Scientist: The target is an Asp23 family protein from Pseudonocardiaceae, or possibly one domain of it: MAPPARPTDHPPDRLSATADAVGAAVLGHPAVVRLDGGAFGTVATHLPGRRVVGVQLGGPGDTVTVSVVLALGAAIPEVGDQLRERVRAVAGPVPVDVHVNDVEPLPVESPPTEPVPVRAPPREPP

The starting design is a 65-residue minibinder: QFEGFTKEEVRLSMMFFRISIRLYEKGDPDALKIFIEQLDINLPNMSEKNRERLIREGKRIFLGR

A model of the two together, with the target as the first chain:
Amino acid sequence: MAPPARPTDHPPDRLSATADAVGAAVLGHPAVVRLDGGAFGTVATHLPGRRVVGVQLGGPGDTVTVSVVLALGAAIPEVGDQLRERVRAVAGPVPVDVHVNDVEPLPVESPPTEPVPVRAPPREPP
Amino acid sequence: QFEGFTKEEVRLSMMFFRISIRLYEKGDPDALKIFIEQLDINLPNMSEKNRERLIREGKRIFLGR
């Protein structure tokens, strides 16, 4: 047997790609305010030097758990179904648990008029 | 005290109380209205008796009654 390769075929590369893809699919849903670690901060995928909060992959074929804060006013069961479909489109035909930890108004970000680049528009000073 | 509520009814109503309490603490005058709207959107099949129990509790919290 050749010297065992480093675990280059080891789950971390696929784990990272899958965790990121699941997180992006979830965040792309218009009712999702953010991913969140859950009531105890435990829902995450731990990667070298970082973690994907709100996505827990489990082992191969095991349940994928996503944990979210949804927009106030969302129809939660319907959004949950839509999130499960999005996750399975990325992670395959696995069971998906969707944890809705909270609801919040959609962020308009800080409500100041806007962080203005204070440049006079057409006056073109320096 | 949650007798007669389903587990889903308890979980969602507590979530909606939590957001409405935060809005109330920020001075939002519509905290109770928002709470009731969330019940109607997300628990449309809840019995009228249980809905009235939750609204009564919301009135106590957000209106001091």

Where does it sit?

Colleague: Binder helix 1 lies against the target strand around V100 to V103, while helix 2 meets the target loop L72 to A75 and the adjoining I76. All structures and binding effects here are inferred by computation, not measured.

Scientist: What does F16->Y + R18->M do to the binder?

Colleague: That mutant scores far below the start, which remains the working design. Originally, F16 rests against target I76, while R18 forms a salt bridge with target D102 and a hydrogen bond with the N101 backbone. Methionine can make neither bond, but the mutant cannot be placed reliably, so the cause is uncertain.

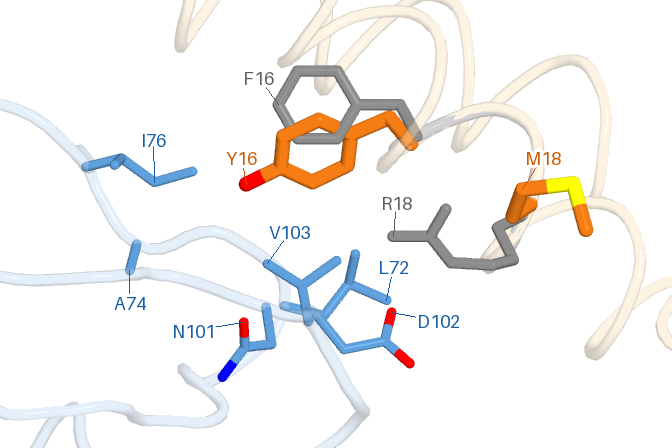
F16->Y + R18->M on the earlier pose near target I76, N101 and D102, with old side chains gray, new ones orange and target residues blue. Here and below, any dashes link polar atoms that lie close in one sampled model; the text goes by what most predictions agree on, which may be fewer bonds.

Scientist: And M15->R + R22->K + L23->Y?

Colleague: Predicted binding is far weaker, with no dependable pose. In the working design, M15 covers target V100, D102 and V103, R22 pairs with D102, and L23 grazes target L72 and P105. Disturbing this face of helix 1 may cost its grip on the strand.

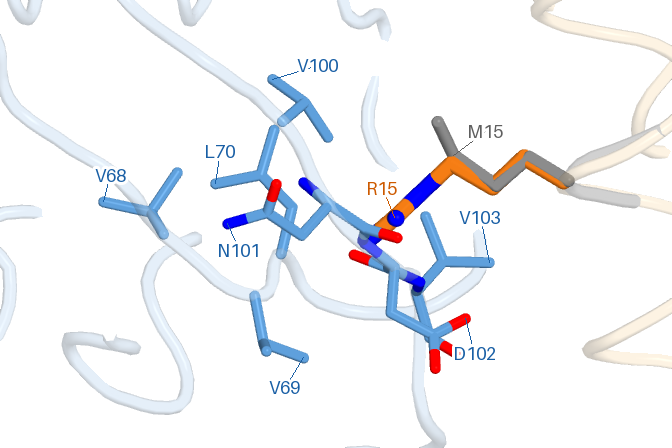
M15->R on the earlier pose, beside target V100 to V103.

Scientist: How about I19->A + S20->G + K59->R?

Colleague: It scores far above the start and becomes the working design. I19 pressed against target L72 and V103, whereas A19 only brushes them in a shifted pose. A smaller side chain may let helix 1 settle better, though the other swaps, both without steady target contact, could contribute.

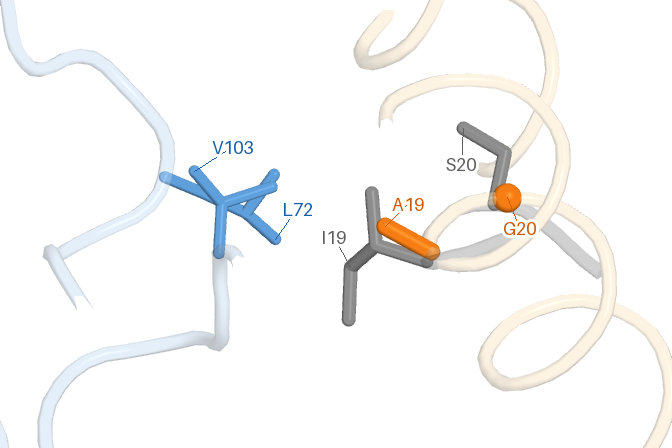
I19->A + S20->G near target L72 and V103, with the old binder on the new pose.

Scientist: What comes of L23->Y + I36->M?

Colleague: It is a poorer predicted binder. Tyrosine turns a glancing contact with target L72 and P105 into real packing, while position 36 stays off the target. The pose shifts, so the added bulk may compromise the fit.

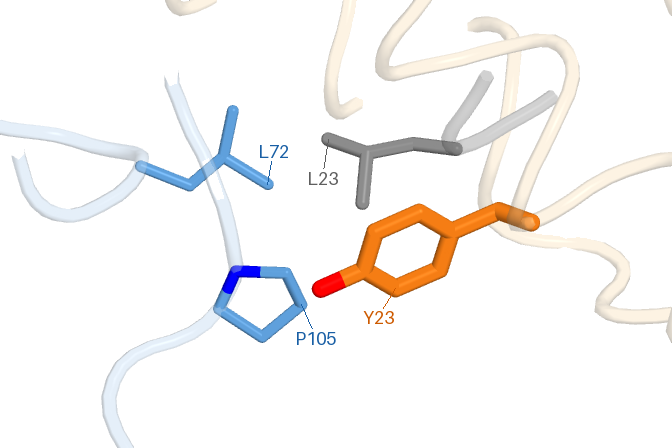
L23->Y beside target L72 and P105.

Scientist: And A31->V + K33->E + L63->F?

Colleague: This scores below the working design. None of the original residues steadily touches the target, and afterward only E33 grazes target P125. The pose moves, but the contacts don't explain the loss.

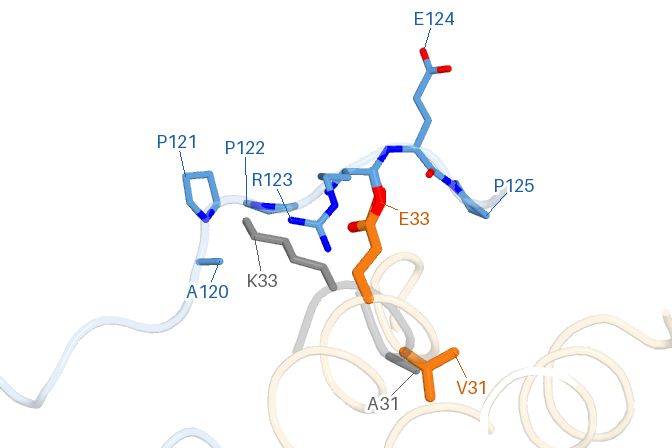
K33->E + A31->V with target A120 to P125.

Scientist: What about A31->D + E37->Y, on helix 2?

Colleague: Predicted binding is much weaker. Y37 gains contact with target G73, and L23 with target L72 as the pose shifts, so extra contact is no guarantee. Position 31 stays off the target, and a charge there might unsettle the binder's fold.

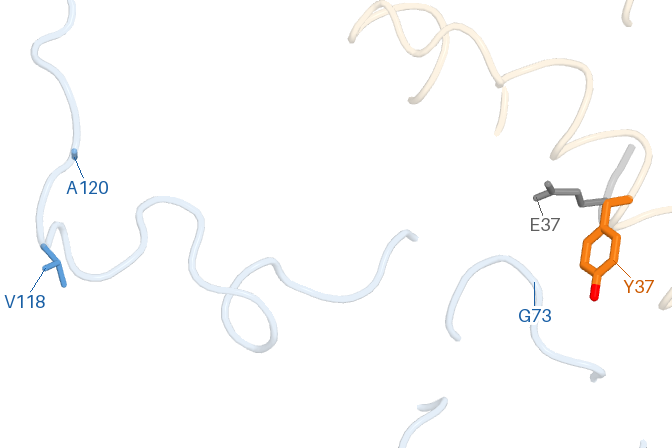
E37->Y with target G73, V118 and A120.

Scientist: How does L12->F + M15->L fare?

Colleague: It is a better predicted binder and takes over as the working design. L12 hardly reached target I76, but F12 lies against both I76 and P77. L15 keeps only target D102 of methionine's partners, and A19 settles onto target L72. The ring plausibly covers that nonpolar patch better, though neither swap is isolated.

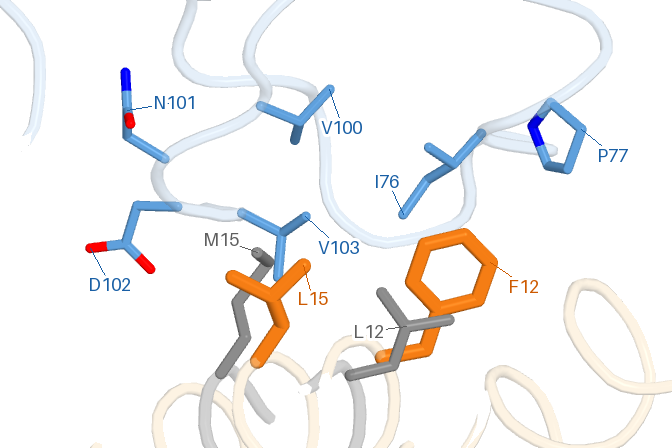
L12->F + M15->L with target I76, P77 and V100 to V103.

Scientist: And L15->Q + F16->L + D40->E?

Colleague: The mutant scores far below the working design and has no trustworthy pose. Beforehand, L15 leans on target D102, F16 covers target I76 and V103, and D40 has no steady partner. Reducing the nonpolar surface of helix 1 is a possible cause.

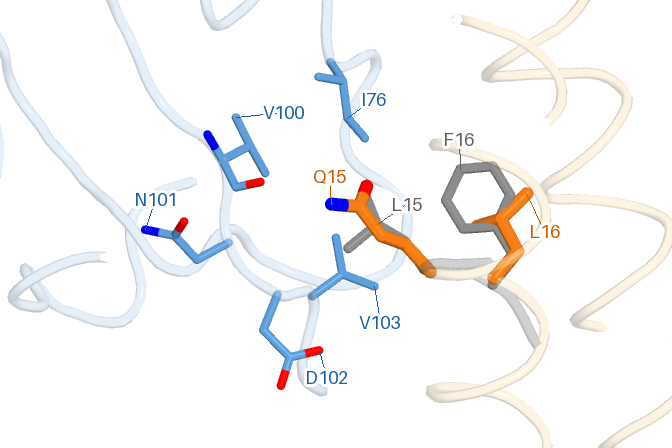
L15->Q + F16->L on the earlier pose, near target I76, D102 and V103.

Scientist: What happens with R11->H + R22->I + R59->D?

Colleague: Predicted binding is far weaker. H11 preserves arginine's hydrogen bond to the target V100 backbone, and position 59 remains off the interface. I22 touches target P105 but gives up the D102 salt bridge and a V103 backbone bond, while F12 loses target P77. Those losses probably outweigh the new packing.

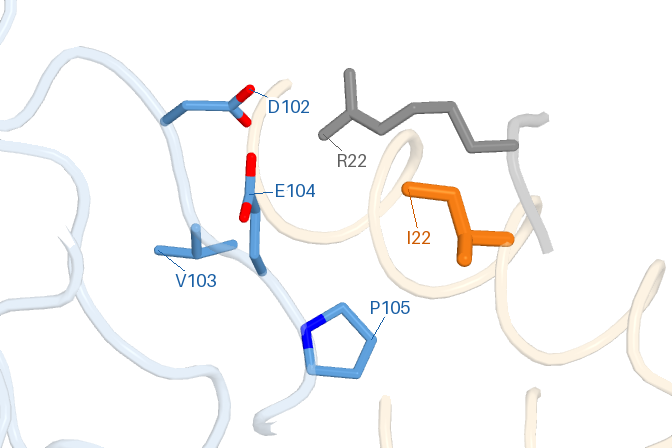
R22->I beside target D102 to P105.

Scientist: And F12->L + P29->K + I41->K?

Colleague: It is a much poorer predicted binder, in a different pose. Position 12 lets go of target I76 and P77, position 41 leaves target A75, and loop position 29 has no steady contact either way. That fits a role for the F12 ring without proving it.

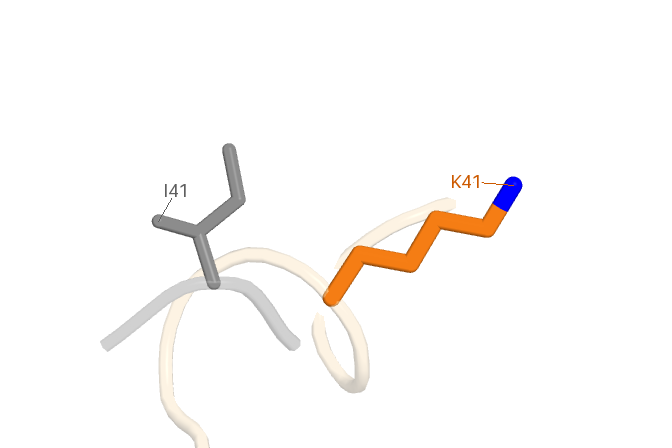
I41->K, with the old binder on the new pose and no target residue close enough to draw.

Scientist: What about D28->T + L63->D?

Colleague: It scores about level, and the working design stays. These positions, in a loop and helix 3, make no lasting target contact before or after, which may explain the tolerance.

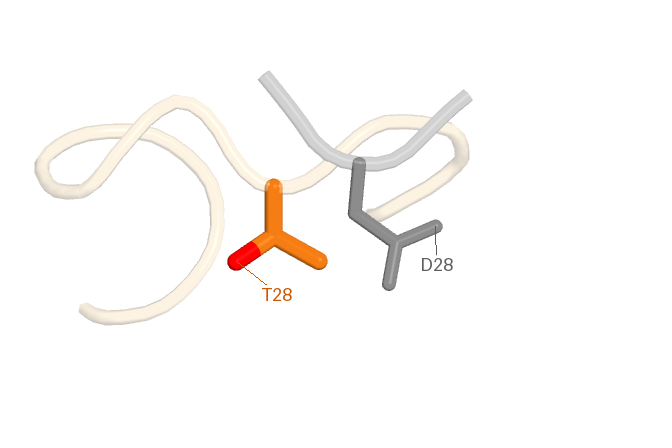
D28->T, with no target residue close enough to draw.

Scientist: How does A19->I + I41->K compare?

Colleague: Predicted binding is weaker. I19 reaches target V103 as well as L72, and K41 keeps target A75 while bonding to the G73 backbone. However, the pose shifts and R11 loses its bond to target V100. Bulk at binder position 19 may displace helix 1.

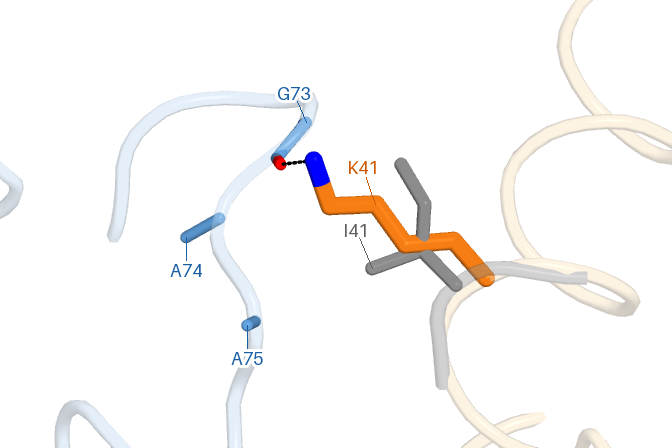
I41->K beside target G73, A74 and A75.

Scientist: And D30->G + I34->T + Q38->F?

Colleague: That scores far below the working design. Position 30 stays off the target, and 34 still meets target L72. Q38 touched L72 and hydrogen-bonded to the target G73 backbone; phenylalanine spreads to target I76 and V103 but cannot make that bond. The loop may need a polar partner here.

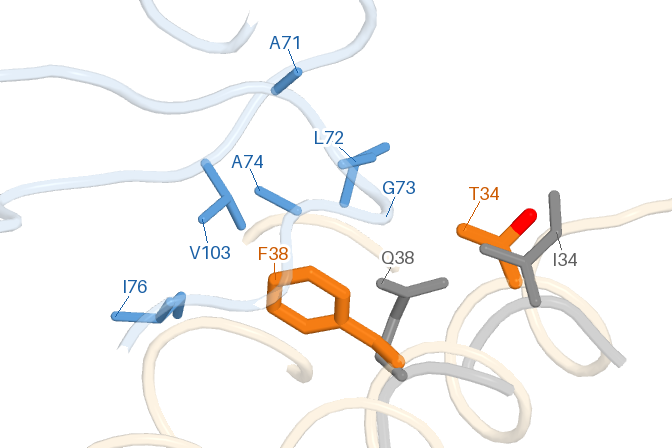
Q38->F + I34->T with target L72, G73, I76 and V103.

Scientist: What does A19->R + P29->I + L63->M give?

Colleague: A far poorer predicted binder, posed differently. A19 sat against target L72, but R19 finds no steady partner, and positions 29 and 63 still have none. A long, charged side chain probably fits badly against that nonpolar spot.

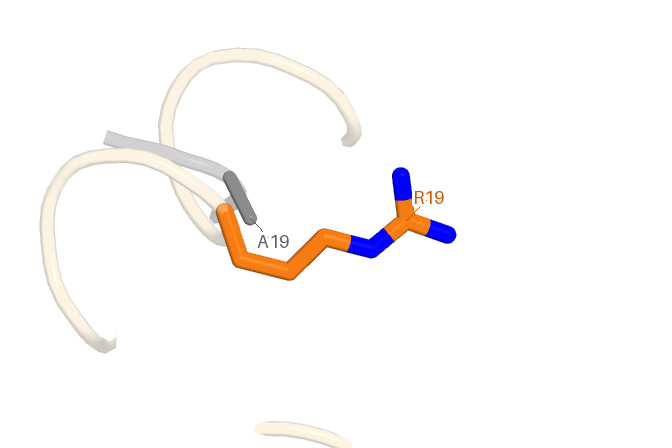
A19->R, with the old binder on the new pose and no target residue within drawing range.

Scientist: And I41->K + R59->K?

Colleague: Predicted binding is essentially unchanged, so neither swap is kept. Like isoleucine, K41 lies against target A75, and its new bond to the G73 backbone may offset R11 losing target V100. Position 59 remains out of contact.

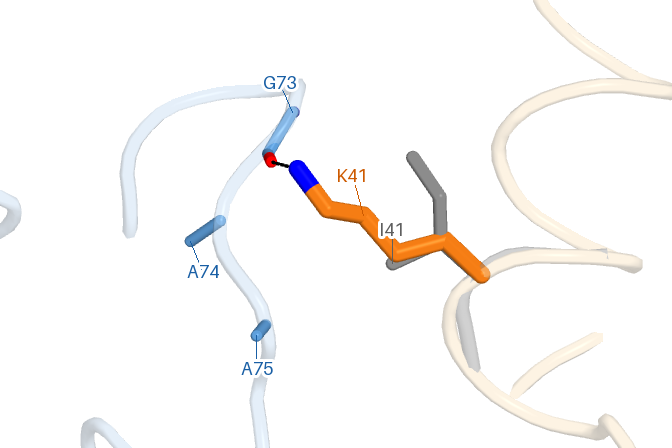
I41->K near target G73 to A75, with the old binder on the new pose.

Scientist: How about A19->F + L32->I?

Colleague: It scores below the working design. The ring extends beyond target L72 to V103 and P105, but in the shifted pose R11 loses target V100 and I41 loses target A75. Position 32 stays off the interface, so crowding at 19 again seems plausible.

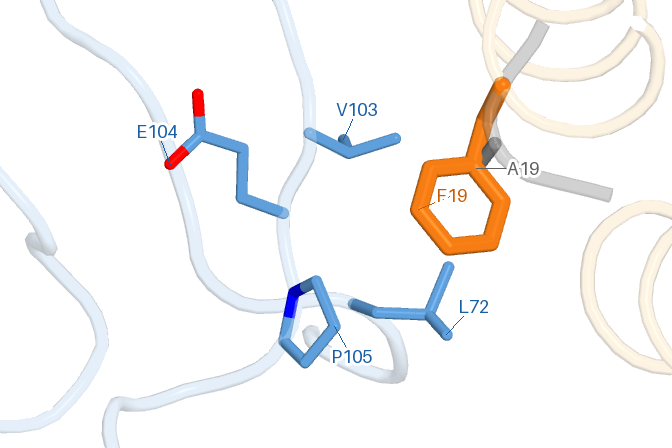
A19->F with target L72, V103 and P105.

Scientist: What follows from E8->D + F16->L?

Colleague: Predicted binding is much weaker. Position 8 loses its faint touch on target P77. Where F16 covered target I76 and V103, leucine merely skims L72 and V103, and R11 loses its backbone bond. Leucine seems too small to replace the ring.

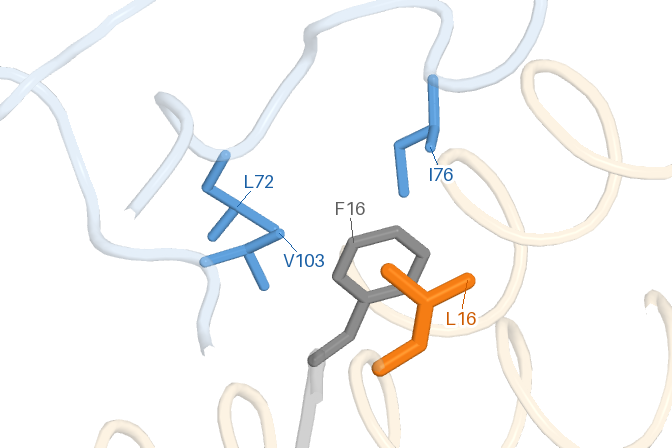
F16->L with target L72, I76 and V103.

Scientist: And I21->A + P29->K?

Colleague: The mutant scores far below the working design and cannot be placed with confidence. Neither original residue steadily touches the target, so contacts offer no explanation. They might instead support the binder's own shape.

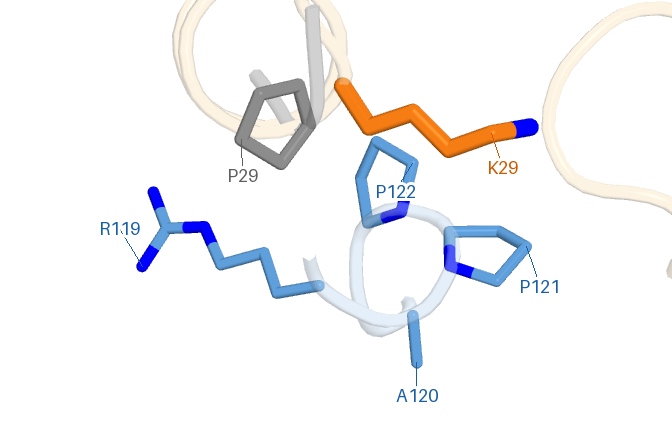
P29->K on the earlier pose, with target R119 to P122.

Scientist: What about F16->L + D30->L + I36->T?

Colleague: It is a much poorer predicted binder. L16 again loses target I76 and only grazes L72 and V103, although Q38 gains packing against target G73. Positions 30 and 36 remain off the target. The recurring loss points toward F16, though it never changes alone.

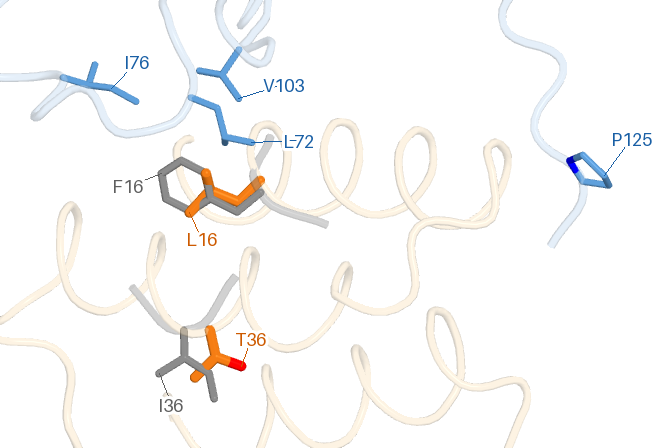
F16->L + I36->T with target L72, I76, V103 and P125.

Scientist: Which design ranks highest overall?

Colleague: The working design carrying L12->F + M15->L + I19->A + S20->G + K59->R. It scores far above the start, with a confidently predicted interface: QFEGFTKEEVRFSMLFFRAGIRLYEKGDPDALKIFIEQLDINLPNMSEKNRERLIREGRRIFLGR

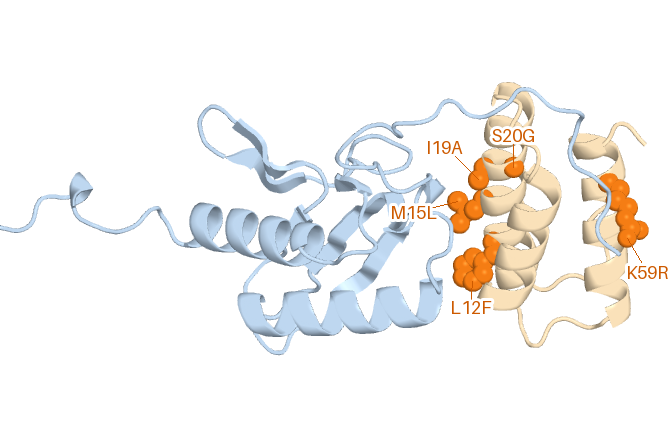
The final complex, with the target pale blue, the binder pale orange and side chains that differ from the start as orange spheres.

Scientist: So what does this target want from a binder?

Colleague: The predictions favor phenylalanines at binder positions 12 and 16, covering target I76, P77 and V103, and a small residue at 19 against target L72. Along the strand, they favor arginines at 18 and 22, which pair with target D102 and bond to nearby backbone, supported by L15 and by R11's bond to target V100.

On helix 2, the favored design has I34 against target L72 and the amides Q38 and N42 bonding to the backbone of target G73, A74 and I76, though N42 is never varied. Position 41 appears to accept isoleucine or lysine.

Because the swaps come in groups, single-position lessons are inferences. Still, the predictions argue against bulk at 19, shrinking either ring, removing those arginine and amide bonds, or adding contact at the expense of the overall fit.